# An antibody Fv against small ribosomal subunit protein uS11

The target is small ribosomal subunit protein uS11: MPPKAKKTSGSKKVKRNVPEANVYVIASYNNTLMTLTEPNGNVIAQASAGSCGFKGSRKSTPYAATVTAEKLMAKGAAYDVKKVKIFIKGVGTGREQAVRGLQAAGLELDAIFDITPAPHNGCRKKKRRRV

The starting design, with its heavy (H:) and light (L:) chains each numbered sequentially, is: VH: DVQLQESGPSLVKPSQTLSLTCSVTGDSNGLSSRSWIRKFPGNRLEYMGYVDYSGYAIYNPSLKSRISITRDTSKNQYYLDLNSVTTEDTATYYCANRSLEYWGQGTLVTVSA VL: DIVLTQSPATLSVTPGNSVSLSCRASQSISSFLHWYQQKSHESPRLLIKYASYLESGIPSRFSGSGSGTDFTLSINSVETEDFGMYFCQQRVQLPYTFGGGTKLEIK

The two are predicted to dock like this:
Amino acid sequence: MPPKAKKTSGSKKVKRNVPEANVYVIASYNNTLMTLTEPNGNVIAQASAGSCGFKGSRKSTPYAATVTAEKLMAKGAAYDVKKVKIFIKGVGTGREQAVRGLQAAGLELDAIFDITPAPHNGCRKKKRRRV
Amino acid sequence: DVQLQESGPSLVKPSQTLSLTCSVTGDSNGLSSRSWIRKFPGNRLEYMGYVDYSGYAIYNPSLKSRISITRDTSKNQYYLDLNSVTTEDTATYYCANRSLEYWGQGTLVTVSA
Amino acid sequence: DIVLTQSPATLSVTPGNSVSLSCRASQSISSFLHWYQQKSHESPRLLIKYASYLESGIPSRFSGSGSGTDFTLSINSVETEDFGMYFCQQRVQLPYTFGGGTKLEIK
């Protein structure tokens, strides 16, 4: 009879309160990968359109991005994330679709950044408008 | 803390446009999305749509021909317009954040001749 | 449309007893179900997100379970402040839909 561990009846407790988190989006031609992290970079959760059961060209639709974002937030629910900064990396038409999908999934956004690496031969970085 | 408050007329005649405003305080970063939801007599809830930070809106397909959701970022206000109303549009109208964690107090709109 | 069917429509309970409320989806929605409470003259309040995660500030006597099509909200030792309407909601696909509600009332 080990009564030292109190079991919370019913719902799962929040493991750690991370009200402001980061979402890293890697957009490729055939897939979108989303990683939820603490501000310090520790990974909380990850999801992709493929891991949500989408196949072929359906992986790059706004609907697939919405489902992927919902899955990511469900996996991160234990951390009670309220607001996110979004960091987008990659090329292809999926970038805009990923942002719209994240919006459709109900994420509260703090900022959106493009972190696509600069060309290898240049000293200058590609400039992006902040939103 | 985010505060949401609906305002607008409490009585609208059939065939007119119902126009409501959601005023938001305690959130000024401009990246917010806002939803409109209504509750009919008899406790039935209906999600109407949302507008995102860029002004792009998504609507419940059943309302798509009659609804417009817009925003004014400088005033931190969000607007619902519902055209060609009938008595079946009588409901309490709520605005909320996109994840439906924070709701306004709601405003009852009655549609009658 | 994804239909959410809540049962029972009305549930009478004596304070101190425990209850369970049911929500069933017309197709699988995985764990993407959320529970709301609405008391008279108040706005809805989020209780449970993603079927089983308790929203910050909600008493621990509330809990949620289920996956796929069958979901349950449980209230352990009902208090007088818990009486009111309870709704489930999905946001998997448009139109986002709510259940018809369960009224929890004093016996």
């Amino acid at each position: 009879m080990p009564p030292k561990a109190k079991k919370t009846s019913g719902s799962k407790k929040v493991k750690r309160n991370v009200p402001e988190a980061n979402v890293y989006v890697i957009a490729s031609y055939n897939n979108t990968l989303m990683t939820l992290t603490e501000p310090n970079g520790n990974v909380i959760a990850q999801a992709s359109a493929g891991s949500c059961g989408f196949k072929g060209s359906r992986k790059s639709t706004p609907y697939a991005a919405t489902v992927t974002a919902e899955k990511l937030m469900a996996k991160g629910a234990a951390y009670d994330v309220k607001k996110v900064k979004i960091f987008i990396k990659g090329v292809g038409t999926g970038r805009e679709q990923a942002v719209r999908g994240l919006q459709a999934a109900g994420l509260e956004l703090d900022a959106i950044f493009d972190i696509t690496p600069a060309p290898h031969n240049g000293c200058r970085k590609k400039k992006r408008r902040r939103v | 803390d985010v505060q949401l408050q609906e305002s607008g007329p409490s009585l609208v005649k059939p065939s007119q446009t119902l126009s409501l405003t959601c005023s938001v305080t305690g959130d000024s970063n401009g990246l917010s999305s806002r939803s409109w939801i209504r509750k009919f007599p008899g406790n039935r809830l209906e999600y109407m749509g949302y507008v995102d930070y860029s002004g792009y809106a998504i609507y419940n397909p059943s309302l798509k021909s009659r609804i417009s959701i817009t925003r004014d970022t400088s005033k931190n206000q969000y607007y619902l317009d519902l055209n060609s109303v009938t008595t079946e549009d009588t409901a309490t109208y709520y605005c909320a954040n996109r994840s439906l964690e924070y709701w306004g107090q709601g405003t009852l709109v009655t549609v009658s001749a | 449309d994804i239909v959410l069917t809540q049962s029972p429509a009305t549930l009478s309970v004596t304070p101190g007893n425990s209850v369970s409320l049911s929500c069933r989806a017309s197709q699988s929605i995985s764990s993407f179900l959320h529970w709301y409470q609405q008391k008279s003259h108040e706005s809805p309040r989020l209780l449970i997100k993603y079927a089983s995660y308790l929203e910050s500030g909600i008493p621990s006597r509330f809990s949620g379970s289920g996956s796929g099509t069958d979901f349950t909200l449980s209230i352990n030792s009902v208090e007088t402040e818990d009486f009111g309407m309870y709704f489930c909601q999905q946001r998997v696909q448009l139109p986002y839909t709510f259940g018809g509600g369960t009224k929890l009332e004093i016996k």

Every statement about binding here is inferred from predicted structures, and neither structures nor outcomes have been measured.

## The light-chain loops

The first trial makes the swap L:R91Y in CDR-L3, which is predicted to impair binding severely. The arginine only grazes target residue E70 (target residues carry no prefix), yet with tyrosine the Fv cannot be placed reliably on the target. Losing a positive charge near E70 or adding a rigid ring may be responsible, but so faint a contact does not explain the size of the effect. The starting design remains the working design.

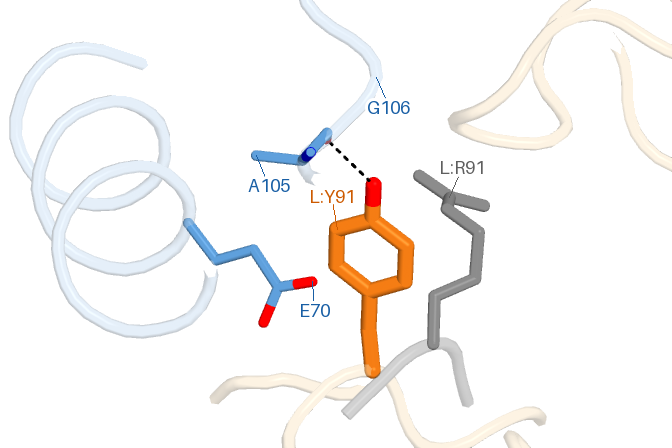
L:R91Y beside target E70, A105 and G106, with the old side chain in gray, the new one in orange and the target's residues in blue. Dashes in these pictures mark polar contacts in a single prediction; the text follows the consensus of the predictions, so the two can differ.

Trial 2 combines H:S32I in CDR-H1, H:Y53I in CDR-H2, and L:Y50E and L:Y53W in CDR-L2, and the predicted effect is strongly negative. In the working design, H:S32 brushes E108, while H:Y53 lies against Q103 and hydrogen-bonds to it through its own backbone. L:Y50 hydrogen-bonds to E70 and covers the helical residues M73, A74 and A77, and L:Y53 rests on K12, A77 and A78. The variant has no dependable binding mode. A glutamate facing a nonpolar patch beside acidic E70 is a plausible cause, but the swaps cannot be judged separately, and all are discarded.

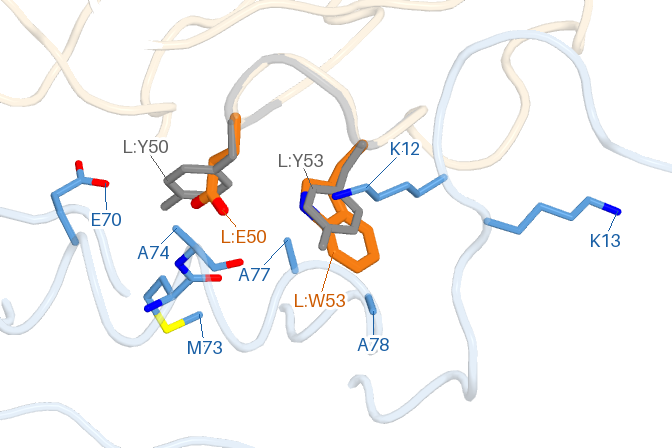
L:Y50E and L:Y53W, with the variant laid onto the earlier design's pose, near target K12, E70, M73, A74, A77 and A78.

In trial 3, L:Y50M alone is predicted to impair binding greatly. Methionine is hydrophobic, but it has neither a hydroxyl for E70 nor a flat ring to spread over M73, A74 and A77, and no convincing complex emerges. Nonpolar character alone appears insufficient here, so the tyrosine stays.

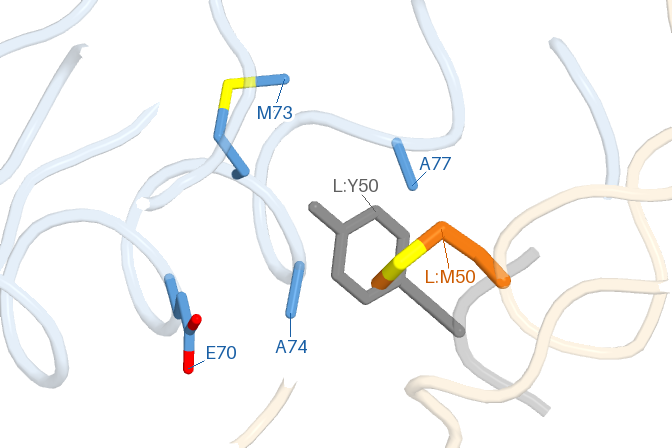
L:Y50M with target E70, M73, A74 and A77.

## The heavy-chain loops

Trial 4 introduces H:E101A in CDR-H3 and leaves predicted binding essentially unchanged. The glutamate has only a glancing contact with K82, in a target loop, and the alanine makes no lasting contact. Elsewhere, L:S56 gains hydrogen bonds to D80 and K82. Either the charge contributes little or these bonds offset its loss; the swap is not adopted.

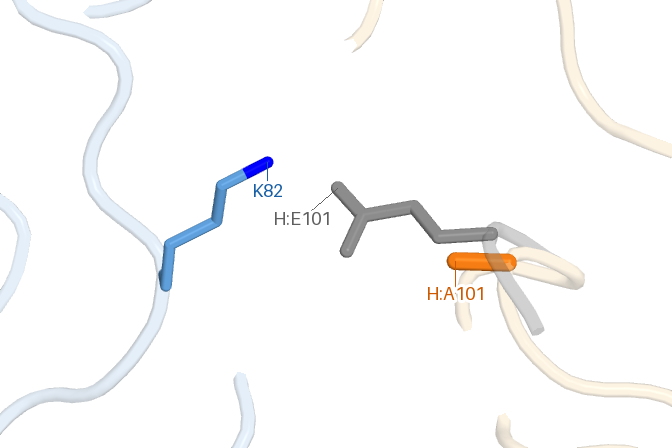
H:E101A with target K82.

For H:S33A, the CDR-H1 swap of trial 5, the predicted effect is positive. Serine hydrogen-bonds to Q103, on a target helix, whereas alanine simply sits against it. A hydroxyl must shed water to enter an interface, and its bond may not repay that cost here, which would make a plain methyl group the better fit. H:A33 joins the working design.

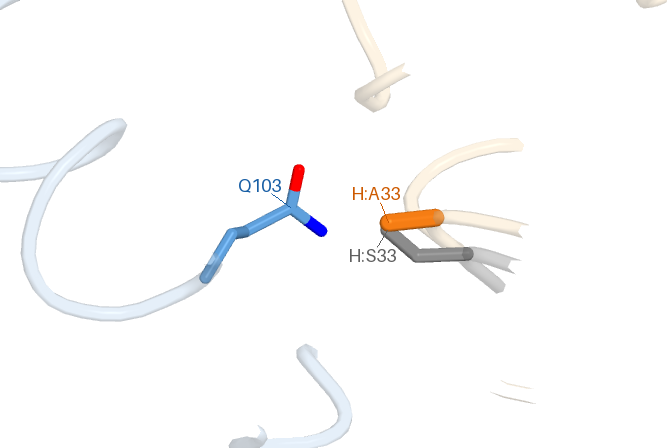
H:S33A with target Q103.

Trial 6, H:D52Q in CDR-H2, is predicted to impair binding severely. The aspartate forms a salt bridge with R100, about a helical turn from Q103. Glutamine is longer and neutral, and with it the Fv finds no settled position. The charge pair probably anchors this loop, and H:D52 is retained.

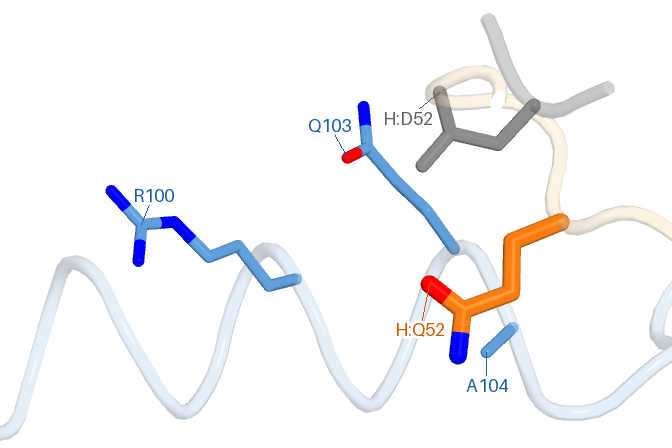
H:D52Q with target R100, Q103 and A104.

## CDR-L2 and CDR-H2 against the target helices

L:Y50V, in trial 7, has a negative predicted effect. Where the tyrosine spans M73, A74 and A77, valine reaches only A74, and the framework residue L:S63 also loses its contact with G10. A short, branched side chain seems unable to cover this stretch of helix, and the swap is dropped.

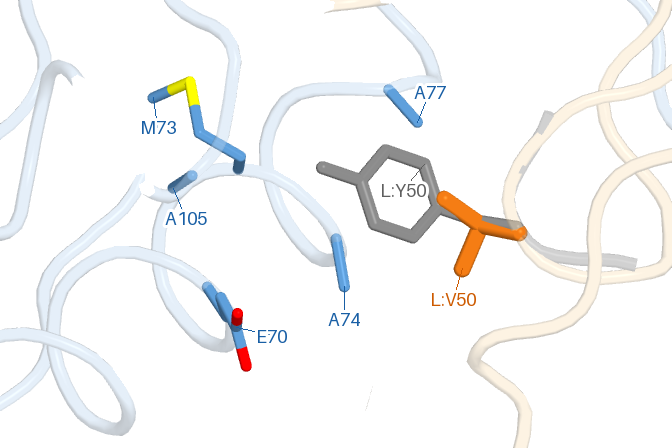
L:Y50V with target E70, M73, A74 and A77.

Trial 8 makes the CDR-H2 swap H:S54D, which is predicted to impair binding greatly. The serine hydrogen-bonds to R100. Aspartate could in principle pair with that arginine, but the variant yields no trustworthy complex. It may disturb the geometry of the existing bond or crowd negative charge beside H:D52, although the contacts do not settle this. The working design keeps serine.

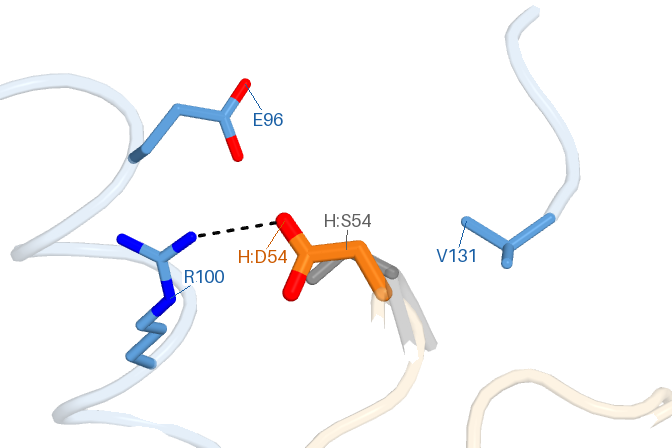
H:S54D with target E96, R100 and V131.

## CDR-H1, CDR-H3 and CDR-L3

Trial 9 brings together H:S32N in CDR-H1, H:R98N in CDR-H3, and L:V92I and L:Y96R in CDR-L3, and the set is predicted to improve binding. H:S32 only skims Q103 and E108, whereas asparagine lies against E108 and hydrogen-bonds to it and to the backbone of L109. H:R98 bonds to the backbone of A104 and leans on A104 and G106; its replacement bonds to the backbone of Q103. Amides both donate and accept hydrogen bonds, which suits exposed backbone where a helix gives way to a loop.

Neither original light-chain residue holds a persistent contact. Now the backbone of L:I92 bonds to Y63, and L:R96 forms a salt bridge with E70 and a hydrogen bond to the backbone of A104. The Fv also moves: H:A33 gains a backbone bond to Q103, L:F32 meets K71 and L:R91 settles against E70. The bond from H:S54 to R100 disappears, as do the contacts of L:F32 with A74 and L:S52 with K12. No single swap can take the credit, and all four are carried forward.

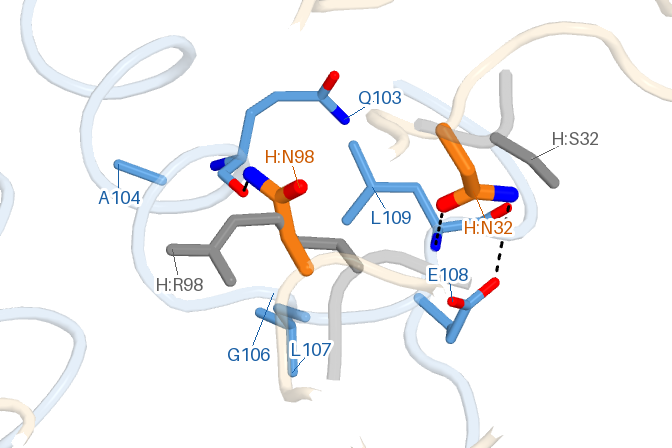
H:R98N and H:S32N with target Q103, A104, G106, E108 and L109.

In trial 10, H:D27P, H:N97D, L:L54D and L:R91I together have a strongly negative predicted effect. Proline removes a CDR-H1 acid from the vicinity of E108, but H:N97D turns a CDR-H3 hydrogen bond to E108 into a new like-charge encounter. L:R91, which now lies along E70, pairs with its charge and bonds to the backbone of A105, gives way to an isoleucine that scarcely reaches E70. Position L:54, in CDR-L2, is marginal before and after.

H:N98 gains contacts from G106 to E108, but H:N32 loosens its hold on E108 and L109, and H:A33 loses its backbone bond to Q103. Poorer charge matching at E70 and E108 is the likely problem, though no swap is isolated. None is kept.

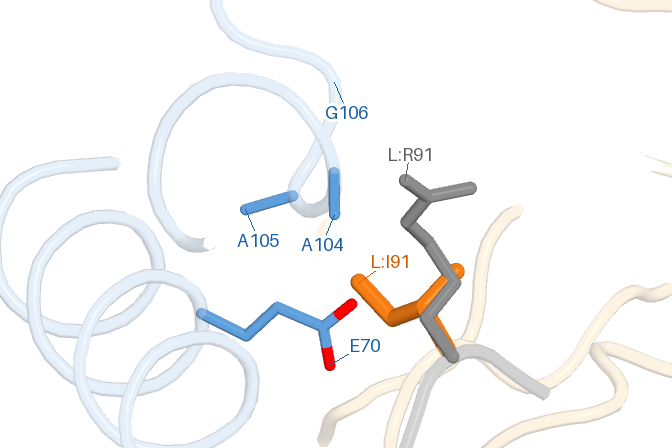
L:R91I with target E70, A104, A105 and G106.

## CDR-L1

Trial 11, L:S31N, is predicted to be neutral. Both side chains sit at the very edge of contact with A74. L:Y50 gains contact with A77, while L:S52 and L:G64 lose backbone bonds to S11. The position appears peripheral, and the working design is left as it is.

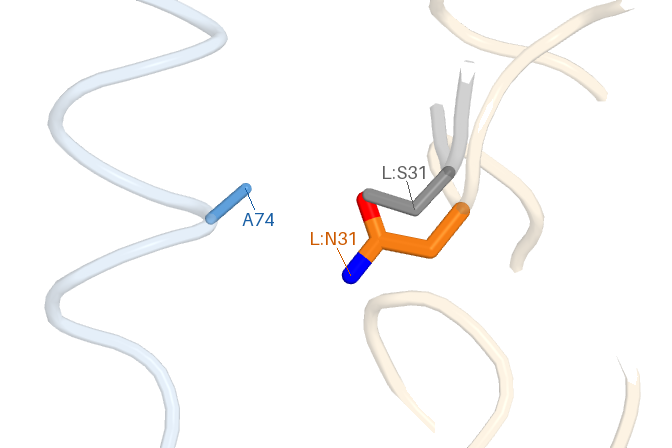
L:S31N with target A74.

The neighbouring swap L:F32L, in trial 12, is predicted to improve binding. Leucine rests against E70 and K71 just as phenylalanine does. Elsewhere, the backbone bonds from H:A33 to Q103 and from L:S52 to S11 are lost, along with the contact of L:S63 with G10. The contacts therefore do not explain the gain, although a smaller aliphatic group may fit the hydrocarbon stems of E70 and K71 more easily. L:L32 enters the working design.

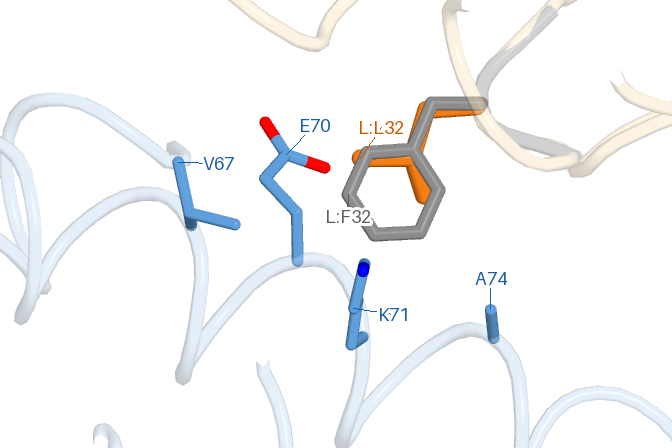
L:F32L with target V67, E70, K71 and A74.

## The interface tyrosines and their surroundings

Trial 13 combines H:N32E, L:Y50M, L:Y53W and L:R91H, with a negative predicted effect. H:E32 gives up the asparagine's bonds to E108 and L109, perhaps repelled by E108, and merely brushes Q103. L:M50 touches A77 in place of E70, M73 and A74. L:H91 loses the salt bridge to E70 and only skirts A105 and G106. The larger L:W53 trades A77 for K15, N17, Y79 and D80, while staying on A78 and bonding to its backbone.

As the Fv repositions, H:N98 gains contacts from G106 to E108, but H:R34 loses its salt bridge to E108, H:D52 leaves Q103 and H:S99 leaves G106. Broader contact at the rim apparently fails to compensate for these losses, and the set is rejected.

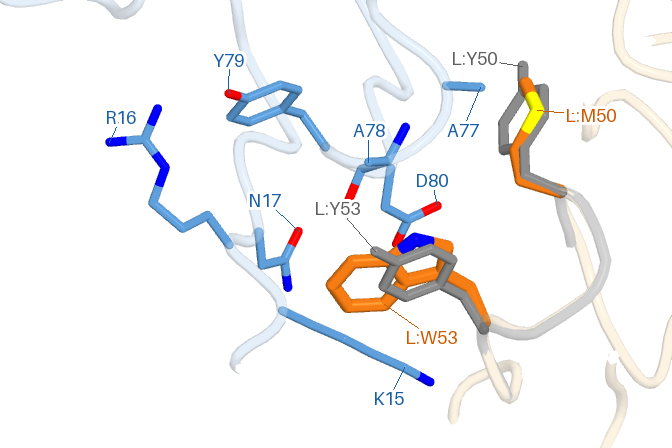
L:Y53W and L:Y50M, with the old binder laid onto the new pose, near target K15, N17, A77, A78, Y79 and D80.

The swaps of trial 14, H:Y50L, H:Y53R, H:N98D and L:Y53F, are predicted to impair binding. H:L50 preserves the contact with A104, and L:F53 those with A77 and A78. H:R53 stays against Q103 but loses both the backbone bond to it and the contact with V99. H:D98 forfeits the bond to the backbone of Q103 and just grazes G106, and the salt bridge from H:R34 to E108 breaks. The losses point toward H:Y53R and H:N98D without proving either responsible. The working design stands.

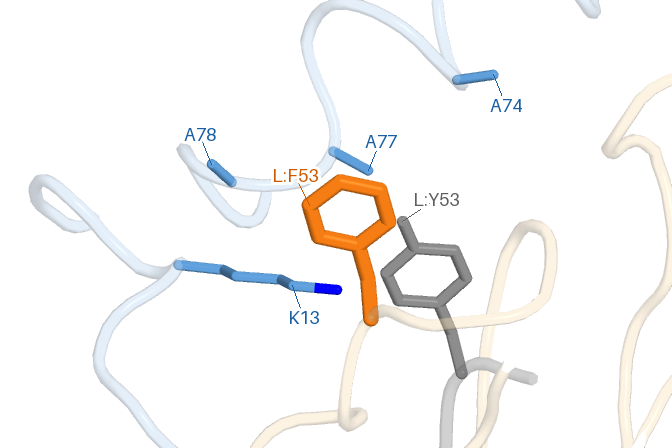
L:Y53F with target K13, A74, A77 and A78.

Trial 15 repeats H:S54D on the present working design, and predicted binding hardly changes. Serine now lies at the limit of contact with R100, as does aspartate. The contrast with trial 8 suggests that this position is sensitive when it bonds to R100 and tolerant once that bond is gone. The swap is not taken up.

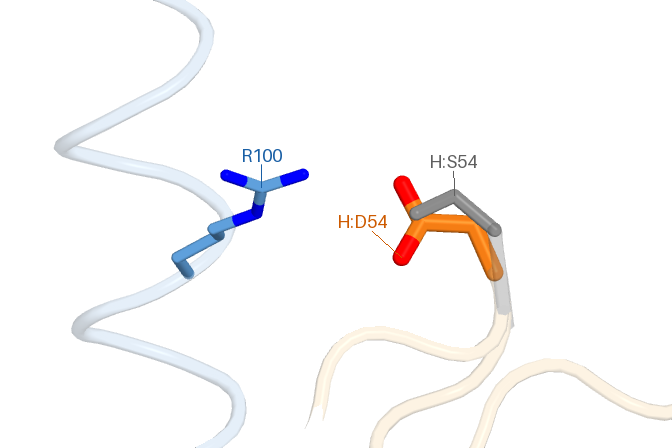
H:S54D with target R100.

With L:Y50K in trial 16, the predicted effect is strongly negative. Lysine might seem a partner for E70, but it abandons the tyrosine's contacts with E70, M73 and A74 and makes only faint contact with A77. The Fv is displaced, drawing H:D52 and H:Y53 away from Q103. A flexible, charged chain seems a poor substitute for the ring, and the swap is discarded.

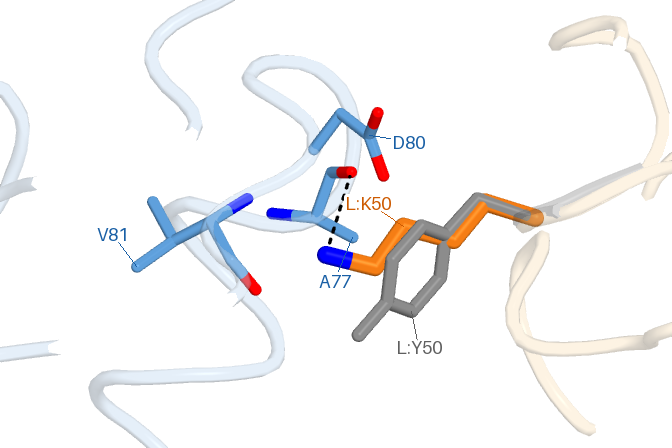
L:Y50K, with the old binder laid onto the new pose, near target A77, D80 and V81.

## The whole interface

The best design is the one from trial 12, which carries H:S32N, H:S33A, H:R98N, L:F32L, L:V92I and L:Y96R. Its interface is modelled with confidence, and it is predicted to bind far better than the starting design. Its sequence is: VH: DVQLQESGPSLVKPSQTLSLTCSVTGDSNGLNARSWIRKFPGNRLEYMGYVDYSGYAIYNPSLKSRISITRDTSKNQYYLDLNSVTTEDTATYYCANNSLEYWGQGTLVTVSA VL: DIVLTQSPATLSVTPGNSVSLSCRASQSISSLLHWYQQKSHESPRLLIKYASYLESGIPSRFSGSGSGTDFTLSINSVETEDFGMYFCQQRIQLPRTFGGGTKLEIK

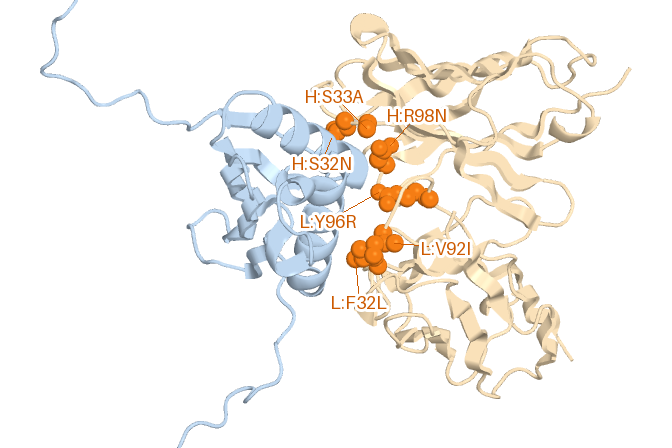
The whole final complex, with the target in pale blue, the binder in pale orange and the side chains that differ from the start as orange spheres.

Along the target helix from E70 to A78, the predictions favor tyrosine at L:50, leucine over phenylalanine at L:32, and arginines at L:91 and L:96 to meet the charge of E70. Around R100 and Q103 they favor aspartate at H:52, a small nonpolar alanine at H:33 and, less certainly, tyrosine at H:53. From Q103 to L109, neutral amides at H:32, H:97 and H:98 supply hydrogen bonds, while H:R34 pairs with E108. The evidence for these asparagines and for L:R96 comes only from combined swaps.

The predictions argue against replacing L:Y50 with an aliphatic or charged side chain, removing the charge of L:R91 or H:D52, and probably adding acids near E108. H:101 and L:31 tolerate the swaps tried without benefit, and aspartate at H:54 is best avoided wherever the serine bonds to R100.